# Fitting a helical minibinder around a loop proline on an SRPBCC family protein

A proline, set between a glycine and a tyrosine in a loop, is the landmark of this site on an SRPBCC family protein from Gemmatimonadota. Around it lie a strand carrying valine and leucine, further loops, and a helix rich in hydrophobic side chains. The binder is a 66-residue miniprotein. All structures and binding outcomes here come from computation, and nothing has been measured.

Target sequence: MHIYQLRATQTLPIDIHTAWGFFSDPRNLQHITPSDMDFVITSPVPSQIHTGLFISYRLRVPPGVPLRWWTEIKHVEAPSRFVDEQRAGPYRLWYHEHRFTEVDDGVEVEDIVHYALPLGWFGRLAHWLFVRRQLQQIFHFRRQVLDERFPVDHTLETKATA

Starting binder: GMEDFIEAWRKILEKYGEGNPYYEEAKRTLKKLRKAKDEKEKRQYLKAFVFLVFIIVNDAEAAANQ

This is the structural model for those sequences.
Amino acid sequence: MHIYQLRATQTLPIDIHTAWGFFSDPRNLQHITPSDMDFVITSPVPSQIHTGLFISYRLRVPPGVPLRWWTEIKHVEAPSRFVDEQRAGPYRLWYHEHRFTEVDDGVEVEDIVHYALPLGWFGRLAHWLFVRRQLQQIFHFRRQVLDERFPVDHTLETKATA
Amino acid sequence: GMEDFIEAWRKILEKYGEGNPYYEEAKRTLKKLRKAKDEKEKRQYLKAFVFLVFIIVNDAEAAANQ
């Protein structure tokens, strides 16, 4: 089984509890997922995630093919860490760690994804052809939306020089 | 070529797919792939077909490990 890693890091000008409130609410996933994927949660979702929580999704791969995805939430350590792991879906392995670290200018948000595809070398060929690029595009979109939602406050920078 | 790749994946679908809730969707997606007129449309349907086959194979392997 060949295991790939995707790592994305972004600093947001917010406090860690704001970051935790946003990223640990599964209902916010649709806001940071490309709109042409039609991401919809299909299971009951509590107001707070917890270790062992099972969440189901429906999404569409362009040009509109529906897929289901089941995730288990693991290793919840509020406000700094949680994991989501695929329990049913297209990957052989999907282990997505979310980390939040306070830094001088806000919170560093880190996504570390370990993933594998089924079918051995057929899966590796599919990864080379399009899966890697698809995942890169999803996380690029995510980065853009987060920068727009949590913009830098230039007013605070001006006050710091006084 | 491309048709040999598609045929190999169709055989995987037929090996694992019968009885899976995505089997008919995968067959429909394959038909659209073979009818596609331009390269962008072909690549989109190929990707969708491959992901459906991935789900089907994962379901079959999970059932075999029960």

The binder's third helix lies across that proline, target P90. Its first helix meets target L119, F122 and L125, and its second runs beside target V65 to R68. Every change is in the binder, and each mutant is compared with the parent, meaning the best design so far.

## The V61 edge and a binder loop

K47H changes a third-helix lysine that lies against target V61, F130 and Q134. Once it is introduced, the predicted binding is neither tighter nor weaker, so the parent stays. Histidine keeps F130, hydrogen-bonds to Q134 and gives up V61, while binder L46 picks up F130. The gains and losses probably cancel.

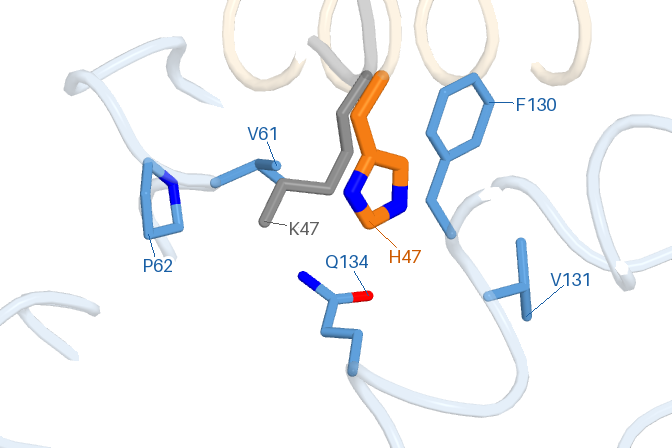
K47H beside target V61, F130 and Q134, with the old side chain in gray, the new one in orange and target residues in blue. These views use one predicted model apiece and draw its polar contacts as dashes; the text counts only contacts that most of the models share.

Next door, A48R replaces an alanine tucked against target V61 and V65. The sequence containing it is predicted to bind far more loosely and is dropped. No reliable bound structure emerges, but a long, charged side chain is a plausible misfit where a methyl group sat between valines.

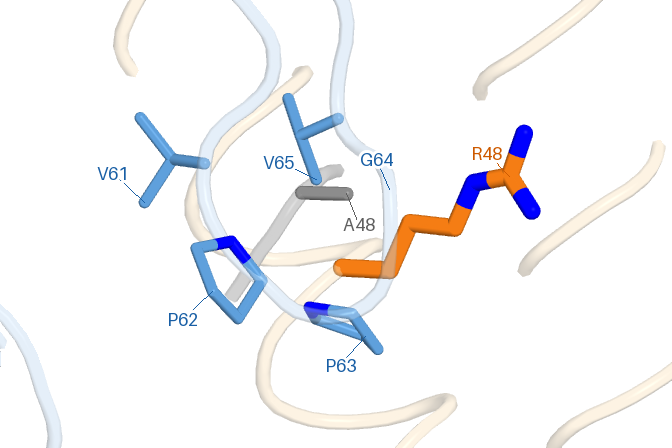
A48R with the target stretch from V61 to V65.

D38G alters a binder loop residue that makes no lasting contact with the target. In the model it seems inconsequential for binding, and it is not kept. Glycine stays clear of the target too, and any added loop flexibility has no evident effect.

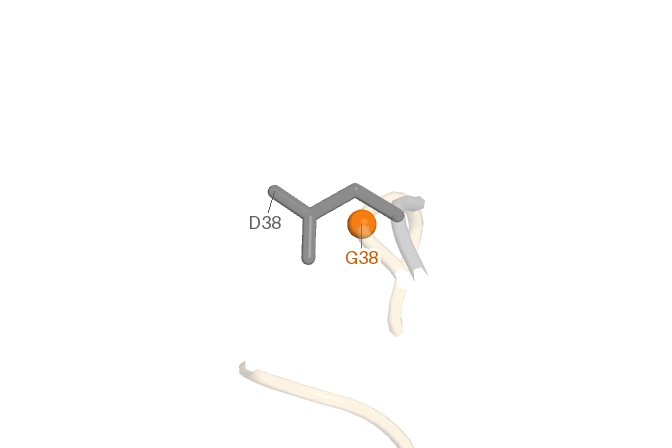
D38G, with no target residue near enough to be drawn.

## Along target L67 and R68

F51I+I55A shrinks two central side chains. Binder F51 touches target L67, P90, F130 and V131, and I55 touches L67, G89 and P90. With both changes in, computed binding is about the same, and the parent stands. I51 reaches V61, L67 and P90 but not the target helix, A55 only grazes its old partners, and binder L52 loses L67. The contacts do not explain why so much lost packing costs so little.

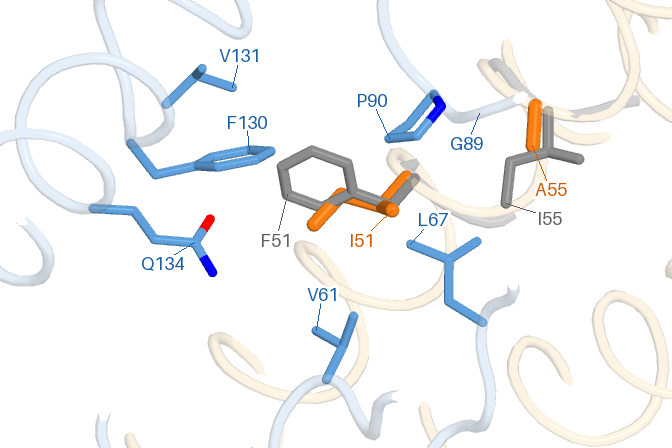
F51I+I55A among target V61, L67, G89, P90 and F130.

In Y22W+E61Y, the binder's Y22 starts out resting on target R68 and hydrogen-bonding to its backbone, while E61 forms a salt bridge with target R92. This sequence is expected to bind much more loosely and is discarded. Its placement on the target is uncertain. Tryptophan may crowd the strand, or the lost salt bridge may matter; the pair cannot separate these.

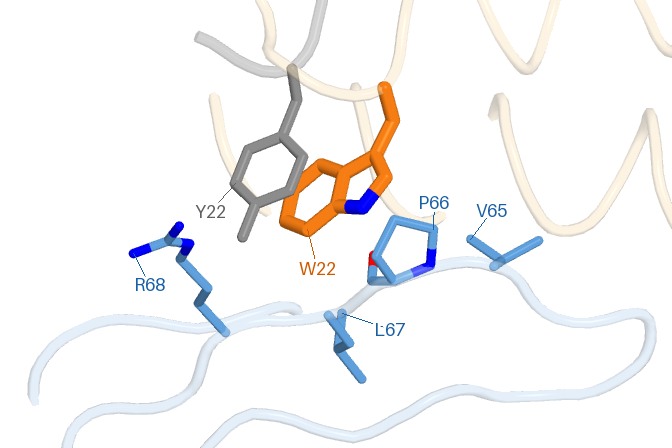
Y22W near target V65, P66, L67 and R68.

Y22D replaces that same tyrosine on target R68, this time alone. It appears favorable to predicted binding and becomes the new parent. D22 holds no consistent target contact in this model, so the contacts don't account for the gain. A negative charge near the arginine is one possible reason.

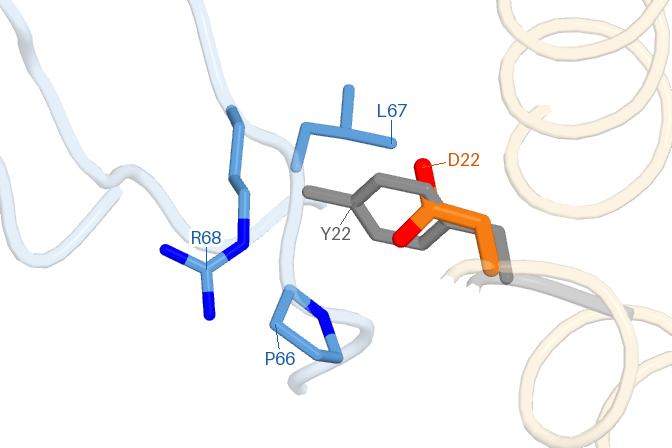
Y22D near target P66, L67 and R68.

F51M swaps the ring that, in this parent, touches target L67, P90, F130, V131 and Q134. Once it is made, modelled binding is neither stronger nor weaker, and F51 stays. Methionine retains just L67 and P90, which suggests that the ring's reach to the target helix is dispensable.

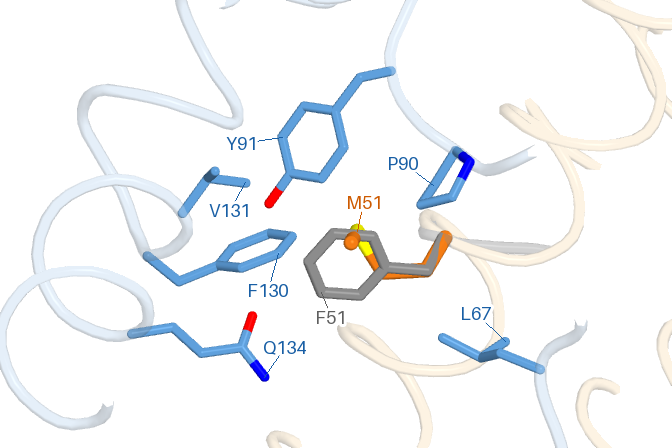
F51M with target L67, P90, F130, V131 and Q134.

Y45M changes a binder tyrosine lying on target P63. The sequence containing it binds with about the same predicted tightness and is not adopted. Methionine covers P63 as well, so a flexible nonpolar chain can apparently stand in for the ring.

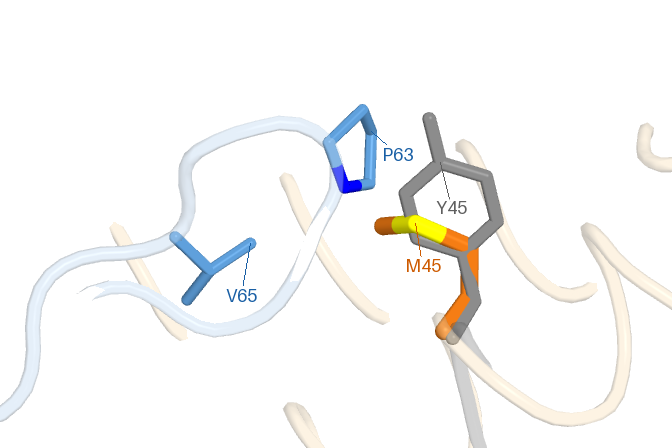
Y45M beside target P63 and V65.

## The P90 loop and target F130

I55F+N58M changes both binder I55, on target L67, G89 and P90, and N58, which hydrogen-bonds to the backbone of target G89, P90 and Y91 and touches P118. The pair seems strongly unfavorable in the prediction and is rejected. No dependable complex is obtained. Methionine cannot reproduce the amide's hydrogen bonds, and phenylalanine may be too large, so either could be responsible.

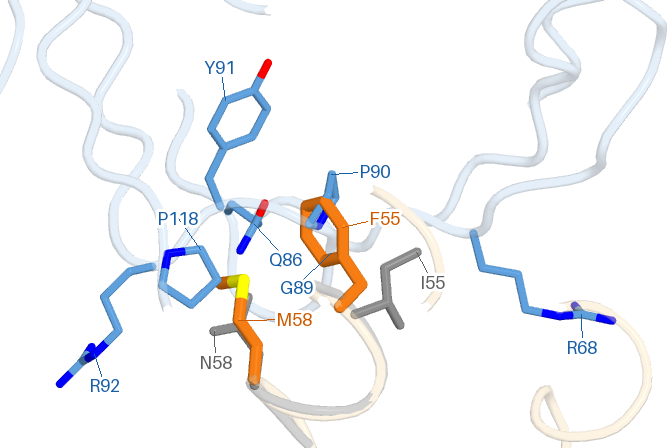
I55F+N58M laid onto the parent's pose, near target R68, G89, P90, Y91 and P118.

V50Q+N58D alters the same loop-bound asparagine along with V50, which sits against target F130. Once these go in, the binder is predicted to be far weaker, with no well-defined pose, and the parent is unchanged. Aspartate has asparagine's shape but cannot donate hydrogen bonds to backbone carbonyls. Glutamine also brings a polar group to a greasy patch, so the blame is unresolved.

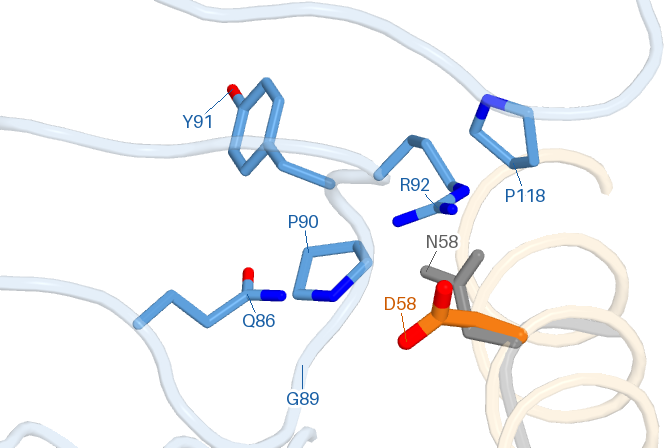
N58D laid onto the parent's pose, near target G89, P90, Y91 and R92.

V50Y changes the valine on target F130 by itself. This sequence is computed to bind far more loosely and is set aside. The model cannot settle on a pose. There is probably too little room against the target helix for a longer side chain, which could also apply to glutamine.

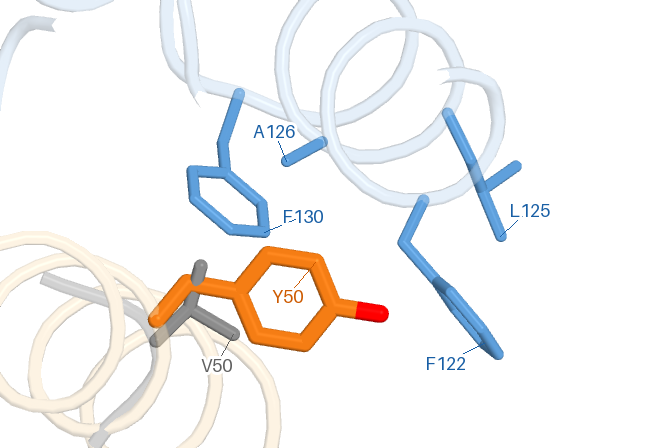
V50Y facing target F122, L125, A126 and F130.

## The V65 strand and its neighboring loops

E25D+L52F involves binder E25, which touches target P66, and L52, which lies on V65 and L67. The pair looks unfavorable to predicted binding and is not kept. D25 shifts to V65 and F52 keeps leucine's partners, but binder Q44 loses target P62 and A48 loses V65. The larger ring may be propping the helix away, though neither change is isolated.

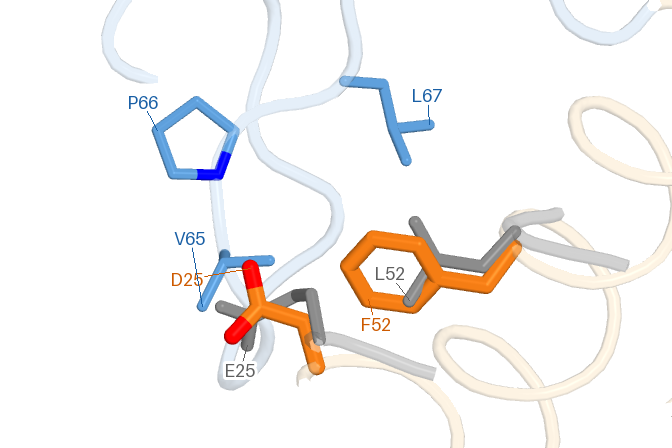
E25D+L52F along target V65, P66 and L67.

L52I+N58Y revisits the leucine on target V65 and L67 and the asparagine bonded to the P90 loop. With these introduced, expected binding becomes much weaker, and the mutant is dropped. No trustworthy pose results. Tyrosine is the likelier culprit, being much too long to copy the amide's bonds, but the branched isoleucine could contribute.

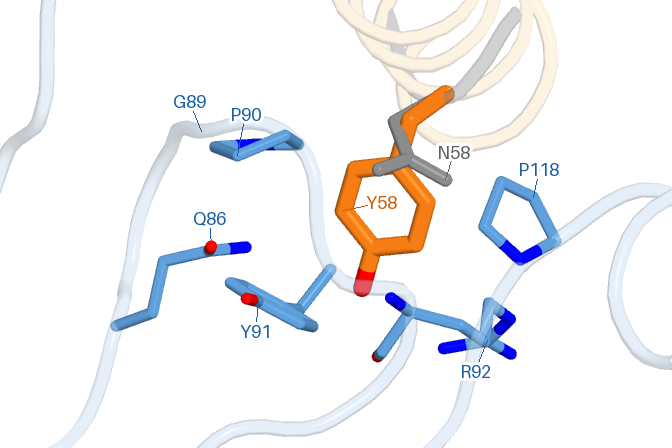
L52I+N58Y is shown at N58Y, laid onto the parent's pose near target Q86, G89, P90, Y91 and P118.

E25K reverses the charge of the binder residue touching target P66. The resulting sequence binds with essentially unchanged predicted tightness, so E25 remains. Lysine touches V65 and P66 and hydrogen-bonds to the P66 backbone. Charge seems to matter little here, and an exposed hydrogen bond may be worth little against competing water.

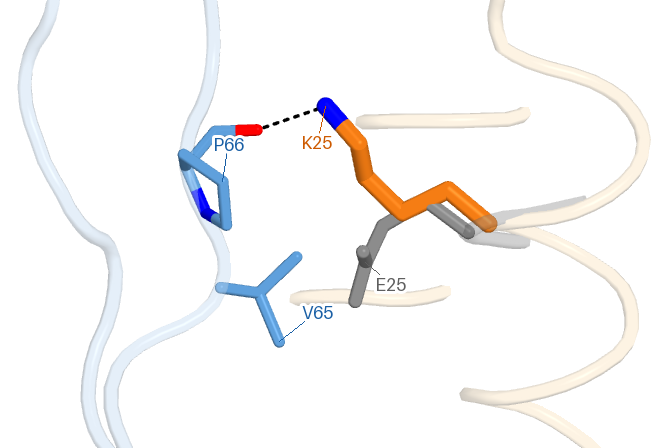
E25K beside target V65 and P66.

## The hydrophobic center and its flanks

F51I+F54M removes the F51 ring, which spans from target L67 and P90 to the helix, and the F54 ring, nestled among target P90, L117, P118, L119, G123 and A126. The model finds this unfavorable to binding, and the parent holds. I51 touches only V61 and L67, and M54 only L117 and P118, so both leave P90, although binder W9 gains A126. Since F51I was tolerated in an earlier pair, suspicion falls on F54M or the combination.

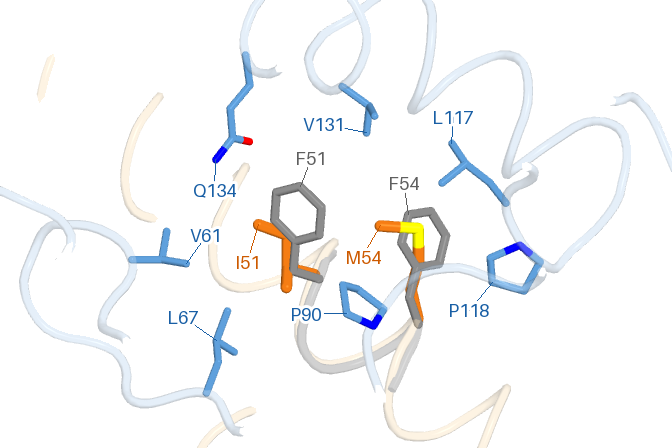
F51I+F54M among target V61, L67, P90, L117 and P118.

F51M+I55V pairs a change at the same F51 ring with one at I55, on target L67, G89 and P90. Once both are introduced, the binder is predicted to be tighter, and this becomes the parent. M51 touches L67, P90 and F130, V55 keeps all of isoleucine's partners, and binder Q44 gains target P63. F51M alone was neutral in the same background, so the benefit likely comes from valine or its pairing with methionine, perhaps by letting the helix seat more comfortably.

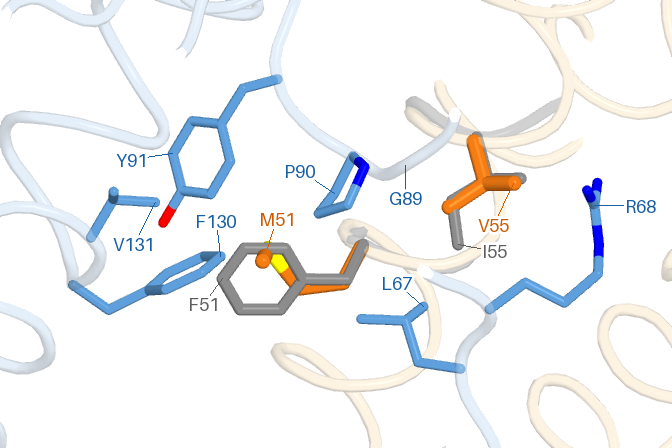
F51M+I55V with target L67, G89, P90 and F130.

Q44L+N58W changes the binder glutamine on target P62 and P63 together with the asparagine that holds the P90 loop's backbone. This sequence is predicted to bind far more loosely and is discarded. It yields no credible bound arrangement. Losing the amide for a bulky indole is the likely cause, as replacing N58 is common to several such failures, though Q44L is untested alone.

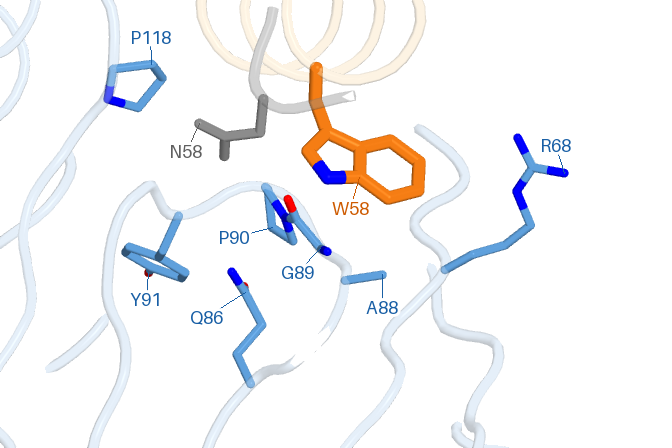
N58W near target R68, Q86, G89, P90, Y91 and P118.

Y45W+K47H acts where binder Y45 now covers target P63 and V65, and K47 touches only F130. The pair seems favorable to computed binding and is carried forward. W45 keeps both partners, and H47 reaches V61, F130 and Q134. Binder R43 and L46 now meet F130, and R43 hydrogen-bonds to the target L129 backbone, while V50 and M51 lose F130 and V55 loses L67. The helix may have shifted toward a better fit at its start. K47H was neutral in the starting design, but the background has changed, so tryptophan cannot take sole credit.

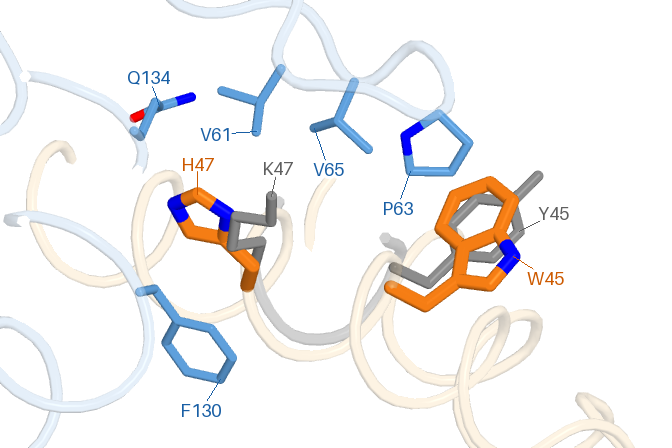
Y45W+K47H beside target V61, P63, V65, F130 and Q134.

F5Y+F54H changes binder F5, on target L125, and F54, in the hollow between P90, the L117 to L119 loop and the target helix. Once these are introduced, predicted binding is far weaker, and the parent is retained. The pose becomes unreliable. Both changes add polarity to hydrophobic contacts; histidine in the enclosed position is the stronger suspect, though neither is isolated.

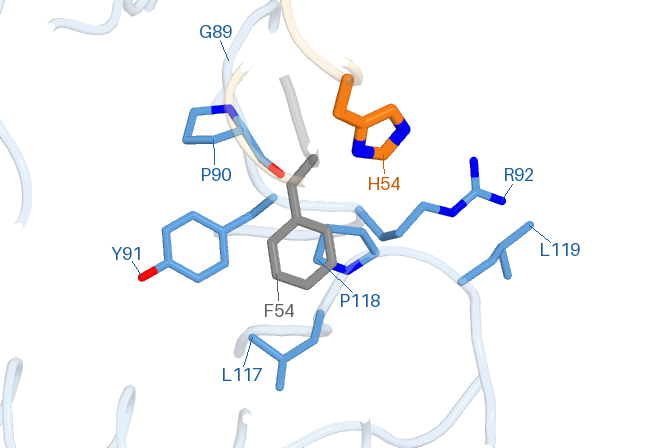
F54H near target P90, L117, P118 and L119.

## What the target wants from a binder

The best design carries Y22D+Y45W+K47H+F51M+I55V. It is predicted to bind far better than the start, with a confidently modelled interface in which binder D22 and D59 both form salt bridges with target R68.

Final binder: GMEDFIEAWRKILEKYGEGNPDYEEAKRTLKKLRKAKDEKEKRQWLHAFVMLVFVIVNDAEAAANQ

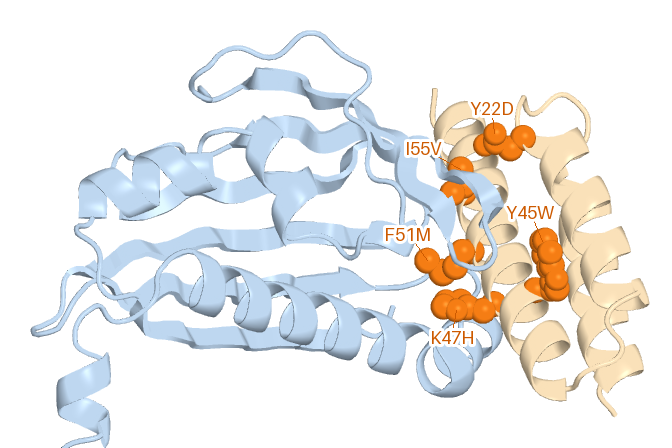
The whole final complex, with the target in pale blue, the binder in pale orange and side chains that differ from the start as orange spheres.

The predictions favor a third helix anchored by N58, whose amide bonds to the backbone of target G89 to Y91, and by F54, whose ring fills the hydrophobic hollow beside P90. Every mutant replacing either fares worse, although each also carries a second change. The first helix adds nonpolar cover for target L119, F122 and L125 through F5, A8, W9 and I12.

Around the anchors, the models prefer modest hydrophobic side chains: alanine at binder position 48, valine at 50 and 55, methionine at 51 and leucine at 52. At the edges they favor tryptophan at 45 paired with histidine at 47, and aspartate at 22 near target R68. Position 25 accepts either charge, and loop position 38 tolerates glycine.

The clearest things to avoid, by these predictions, are arginine at 48 and tyrosine at 50, each very costly by itself. The paired changes also argue against losing the amide at 58, putting polarity at 54, or adding aromatic bulk at 52 or 55.